# Nanobody mutations at the interface with replication factor A protein 3

The target was replication factor A protein 3 from Zoopagomycota.

Target sequence: MEKPTPRVNSGMLPQYTNTSVRLVGKVLQVQGTKAILEASDHGKVNIDLMPENNFGTQYVEVIGLVQDGRSIQEYSSCNLGDNFDLGNYNKLVELSQKYQGLFQ

Starting nanobody, numbered sequentially: EVQLVESGGGLVQPGGSLRLSCTTSTSIVSKVAMGWYRQAPGKQRELVASINILGKTYYADSMKGRFTISRDNARNTVFLEMNNLTTEDTAVYYCNANEPINPDYYYLYWGQGTQVTVSS

All structures and effects described here were predicted, and none was measured.

## Asn98 to Arg, Pro100 to Ala, Tyr107 to Phe

Mutating Asn98 to Arg, Pro100 to Ala and Tyr107 to Phe in CDR3 gave much lower predicted affinity than the starting baseline. Asn98 had hydrogen-bonded to target Asn18 and Ser20, Pro100 had rested on target Tyr75, and Tyr107 on target Met1 and Glu2. The mutant could not be placed reliably, and no single mutation could be blamed.

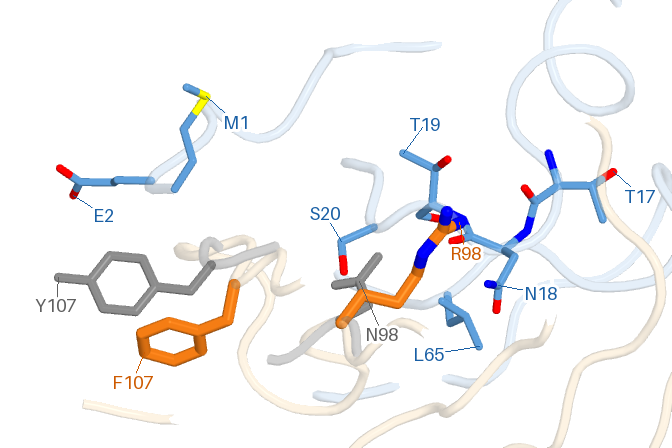
Asn98 to Arg and Tyr107 to Phe, overlaid on the baseline pose near target Met1, Glu2, Asn18 and Ser20, with old side chains gray, new ones orange and target residues blue. The close-ups each come from a single predicted structure, whose polar contacts are dashed; the text goes by what most predictions agree on, which may be fewer bonds.

## Pro103 to Ile

Pro103 to Ile, in CDR3, was predicted to be strongly deleterious. Proline had lain against target Ile63 while its backbone bonded to target Thr5 and Arg22. No dependable complex emerged, but a β-branched side chain may fit this part of the loop poorly.

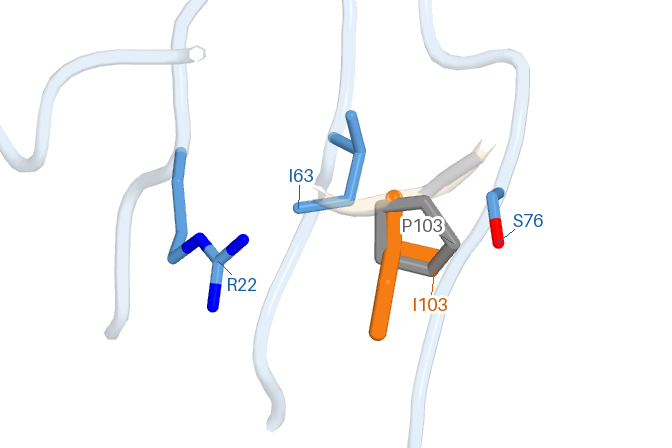
Pro103 to Ile beside target Arg22, Ile63 and Ser76.

## Tyr106 to Asp

Tyr106 to Asp, also in CDR3, was expected to reduce affinity. Tyrosine had paired backbones with target Lys3 and covered target Lys3, Pro4, Thr5 and Ser20. The new pose was uncertain; a short, charged side chain probably could not replace the ring's broad packing surface.

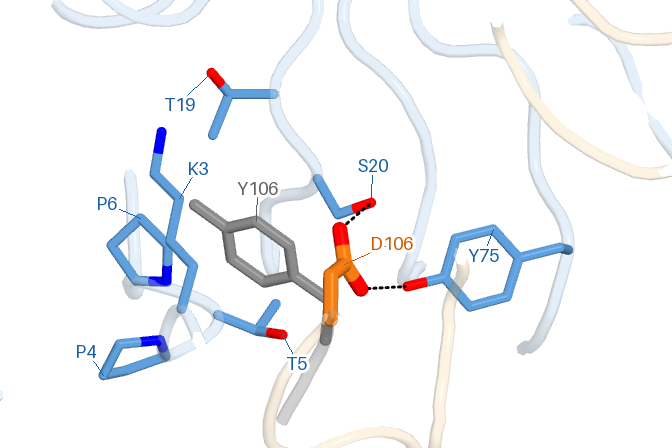
Tyr106 to Asp beside target Lys3, Pro4, Thr5 and Ser20.

## Asn52 to Ser

The CDR2 mutation Asn52 to Ser was predicted to be roughly neutral and was not retained. Asparagine had hydrogen-bonded to target Gln67 and Gln73, which the shorter serine hardly reached. Those bonds apparently added little, perhaps because water could replace them.

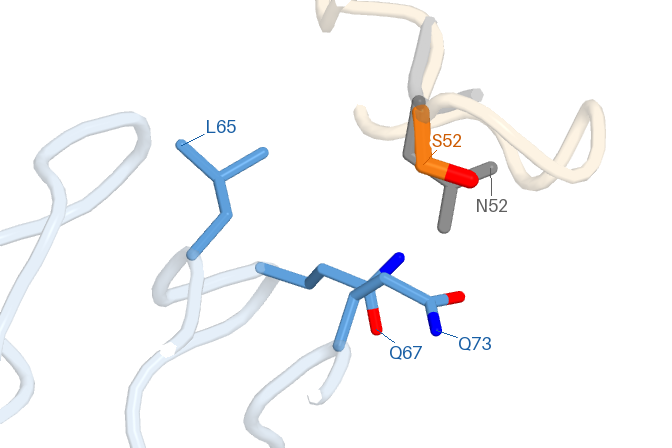
Asn52 to Ser beside target Gln67 and Gln73.

## Asn52 to Ser, Leu54 to Phe, Leu108 to Thr

A mutant combining Asn52 to Ser, Leu54 to Phe and Leu108 to Thr came out behind in the prediction. Leu54 in CDR2 had touched target Gln73, while Leu108 in CDR3 had paired backbones with target Met1 and leaned on target Lys3. The new arrangement was unresolved, but the neutrality of Ser52 alone pointed to the other mutations or the combination.

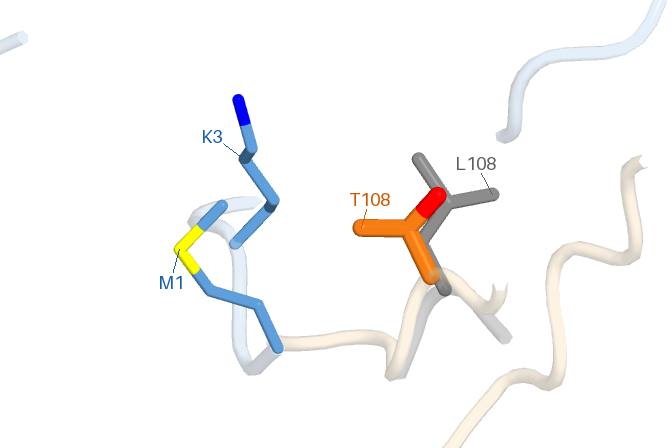
Leu108 to Thr beside target Met1 and Lys3.

## Ser50 to Leu, Tyr106 to Asp

The predicted effect of Ser50 to Leu with Tyr106 to Asp was strongly negative. Ser50 in CDR2 had only grazed target Asn18, and the mutant lacked a trustworthy pose. Since removing the Tyr106 ring alone had cost less, leucine probably added a penalty, possibly through crowding.

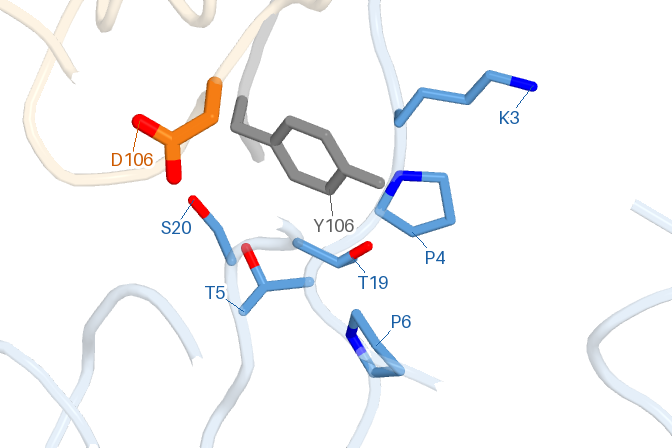
Tyr106 to Asp, overlaid on the baseline pose near target Lys3, Pro4 and Thr5.

## Ser50 to Lys, Tyr105 to Met

Predicted affinity was much lower with Ser50 to Lys and Tyr105 to Met. Tyr105 in CDR3 had packed against target Glu2 and Pro4, with a backbone bond to target Thr5. Losing the ring or forcing lysine beside target Asn18 could have been responsible, but the modelled complex was too uncertain to tell.

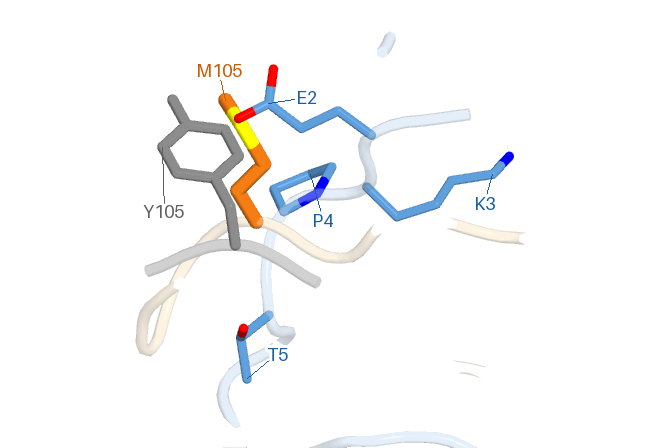
Tyr105 to Met, overlaid on the baseline pose near target Glu2, Pro4 and Thr5.

## Tyr106 to Phe, Tyr107 to Gln

Together, Tyr106 to Phe and Tyr107 to Gln were expected to enhance affinity, and this mutant replaced the starting design as the baseline. Phe106 kept the tyrosine's contacts and added target Thr19, suggesting that the hydroxyl was dispensable. Tyr107 had simply packed against target Met1 and Glu2, whereas the glutamine amide hydrogen-bonded to their backbone. Nearby, Leu108 lost its backbone bond to target Met1. Neither mutation was tested alone.

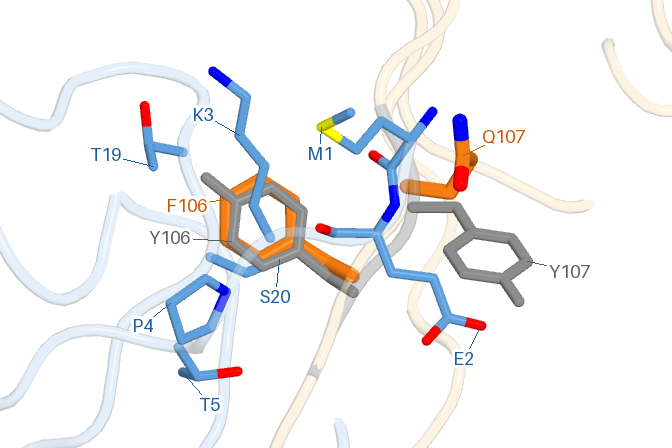
Tyr106 to Phe and Tyr107 to Gln beside target Met1 through Thr5, Thr19 and Ser20.

## Asn52 to Phe, Ile53 to Val, Pro103 to Arg

The mutant carrying Asn52 to Phe, Ile53 to Val and Pro103 to Arg came out ahead in the prediction and became the baseline. Phe52 exchanged a hydrogen bond to target Gln67 for packing across target Leu65, Val66 and Gln67. Val53 touched target Gln73 instead of Met50 and Tyr75. Arg103 stayed against target Ile63 and formed a salt bridge with target Glu61, despite the nearby positive charge of target Arg22.

Elsewhere, binder Ser50 gained a hydrogen bond to target Asn18, and binder Lys56 traded its salt bridge with target Asp48 for a bond to target Ser71. Both the aromatic packing and the new charge pair may have contributed.

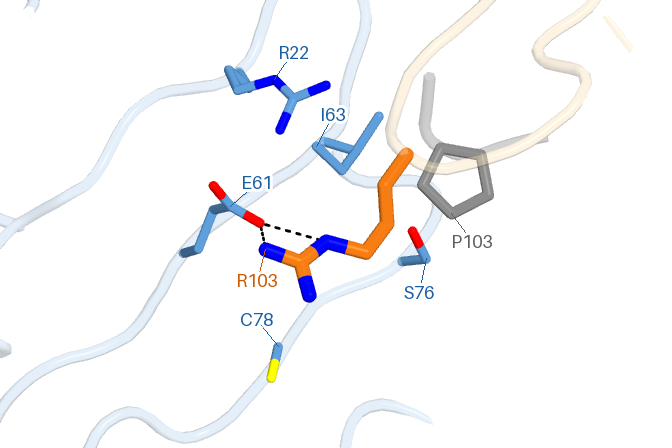
Pro103 to Arg beside target Arg22, Glu61 and Ile63.

## Phe52 to Leu, Asn98 to Leu, Pro100 to Ile

Phe52 to Leu, Asn98 to Leu and Pro100 to Ile had a negative predicted effect. Leu52 met target Gln73 instead of the stretch from Leu65 to Gln67. Leu98 lay against target Thr19 and Leu65 but lost the hydrogen bonds to target Asn18 and Ser20. Ile100 reached target Ser20 and Leu65 as well as Tyr75, although this extra packing apparently did not offset the losses.

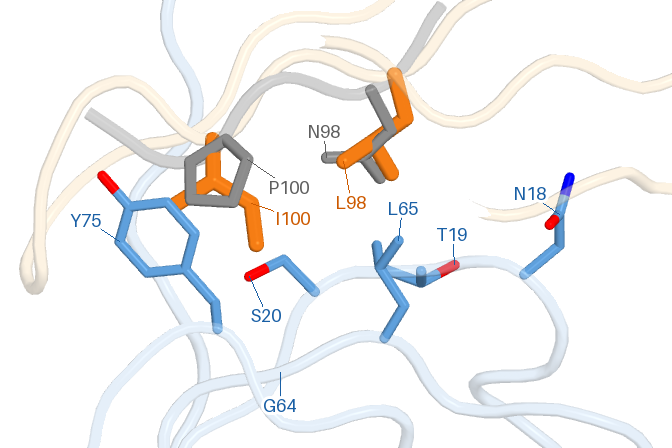
Asn98 to Leu and Pro100 to Ile beside target Asn18, Ser20, Leu65 and Tyr75.

## Asp104 to Tyr

Asp104 to Tyr in CDR3 was predicted to be beneficial and was carried forward. Backbone pairing with target Thr5 persisted, but the salt bridge to target Arg22 disappeared, so the residue's own contacts did not explain the gain. The loop may have settled differently: binder Asn102 gained a backbone bond to target Thr5, and Arg103 now packed against target Arg22.

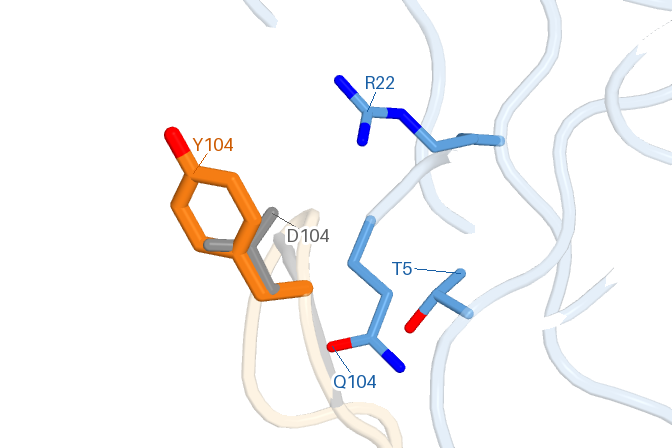
Asp104 to Tyr beside target Thr5 and Arg22.

## Asn98 to Thr

With Asn98 to Thr, predicted affinity was higher, and the mutation joined the baseline. Threonine kept the hydrogen bond to the target Asn18 backbone and the contact with target Leu65, while giving up the bond to target Ser20. A compact polar side chain may fit better here, although no new contact accounted for the improvement.

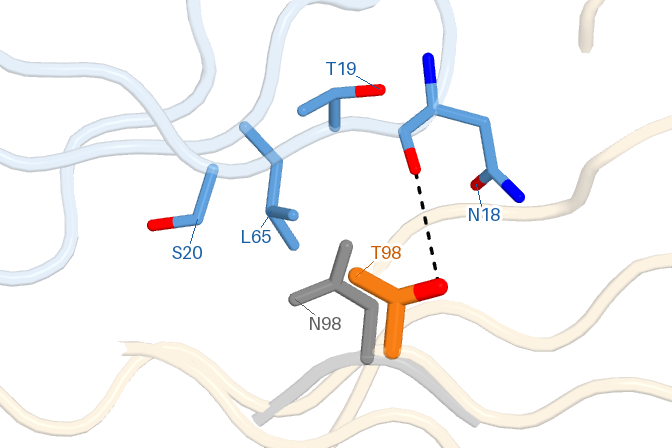
Asn98 to Thr beside target Asn18, Ser20 and Leu65.

## Arg103 to Asp

Arg103 to Asp was expected to reduce affinity sharply. Contact with target Ile63 survived, but a negative charge now faced target Glu61 where the salt bridge had been. Turning attraction into repulsion was the likely cause.

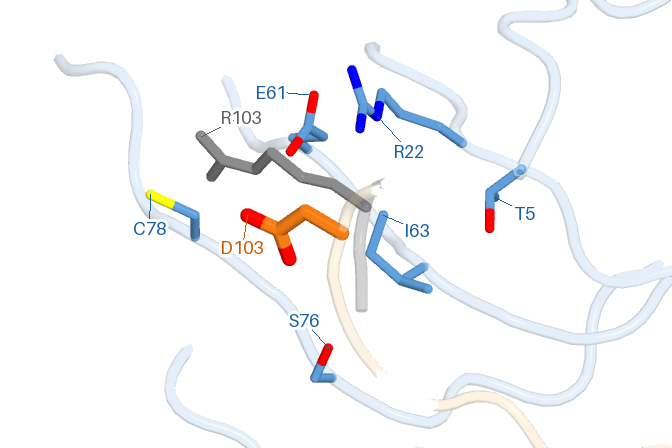
Arg103 to Asp beside target Arg22, Glu61 and Ile63.

## Ser50 to Gln

The Ser50 to Gln mutant came out far behind in the prediction. Glutamine touched target Asn18 without reproducing serine's hydrogen bond. Binder Tyr37 and Phe52 also lost their interactions with that asparagine, and binder Leu47 lost contact with target Thr17. The longer side chain seemed to disrupt a closely fitted site.

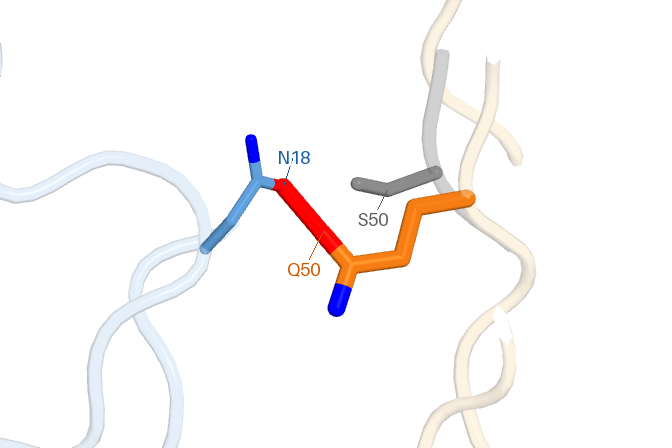
Ser50 to Gln beside target Asn18.

## Arg103 to Asn, Tyr104 to Arg, Leu108 to Arg

Combining Arg103 to Asn, Tyr104 to Arg and Leu108 to Arg was predicted to be highly deleterious. No reliable geometry was obtained. The mutations removed the charge paired with target Glu61 and may have put arginines near the positive target residues Arg22 and Lys3, but these effects could not be separated.

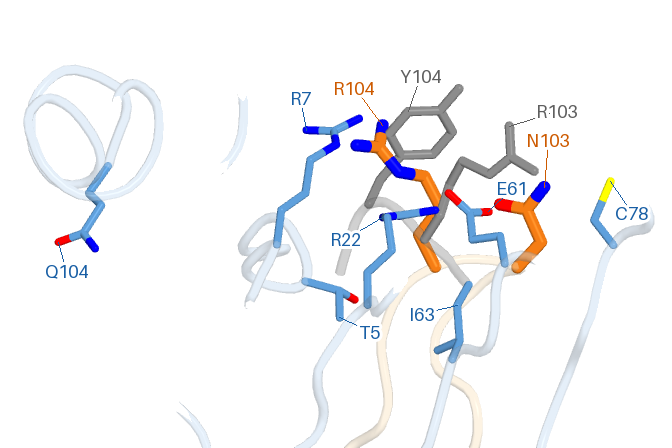
Arg103 to Asn and Tyr104 to Arg beside target Thr5, Arg7, Arg22 and Glu61.

## Phe52 to Leu, Tyr105 to Val, Leu108 to Ile

Phe52 to Leu, Tyr105 to Val and Leu108 to Ile gave far lower predicted affinity. Phe52 had covered target Asn18 and Leu65 through Gln67, while the backbones of Tyr105 and Leu108 had bonded to target Thr5 and Met1, respectively. With the mutant's placement uncertain, lost aromatic surface and added β-branching remained only possible explanations.

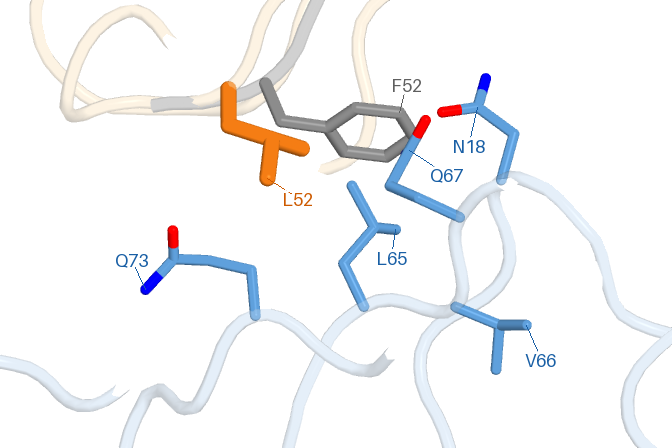
Phe52 to Leu beside target Asn18, Leu65, Val66 and Gln67.

## The resulting design

The best design was the baseline established by Asn98 to Thr, with predicted affinity far above the start and a confidently modelled interface. It also carried Asn52 to Phe, Ile53 to Val, Pro103 to Arg, Asp104 to Tyr, Tyr106 to Phe and Tyr107 to Gln.

Final sequence: EVQLVESGGGLVQPGGSLRLSCTTSTSIVSKVAMGWYRQAPGKQRELVASIFVLGKTYYADSMKGRFTISRDNARNTVFLEMNNLTTEDTAVYYCNATEPINRYYFQLYWGQGTQVTVSS

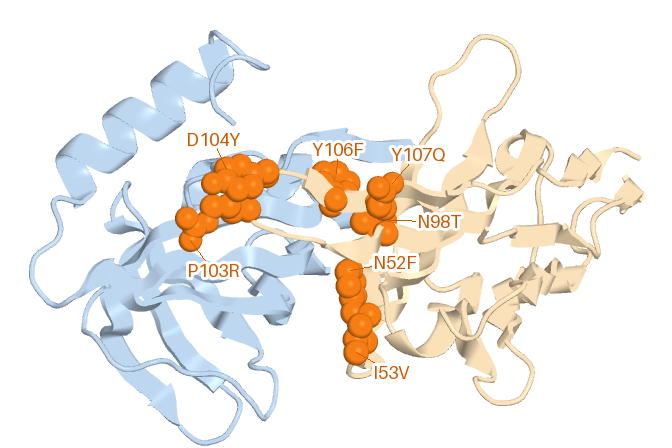
The final complex, with the target pale blue, the binder pale orange and the mutated side chains as orange spheres.

The predictions favored a CDR3 whose backbone paired with target Met1, Lys3 and Thr5, with an aromatic ring at binder position 106. Tyrosine outperformed aspartate at 104, and a positive side chain at 103 complemented target Glu61. Around target Asn18, they favored small hydrogen-bonding residues, serine at 50 and threonine at 98, supported by binder Asn96 and the framework residues Tyr37 and Leu47. Phenylalanine at 52, against target Leu65 through Gln67, and glutamine at 107, against target Glu2, were favored as parts of combinations.

The clearest changes to avoid in the predictions were a larger side chain at binder position 50, aspartate or isoleucine at 103, and aspartate at 106. Every mutant that replaced Tyr105 or Leu108, or put leucine or arginine at 98, also fell behind, although none of those mutations was tested alone.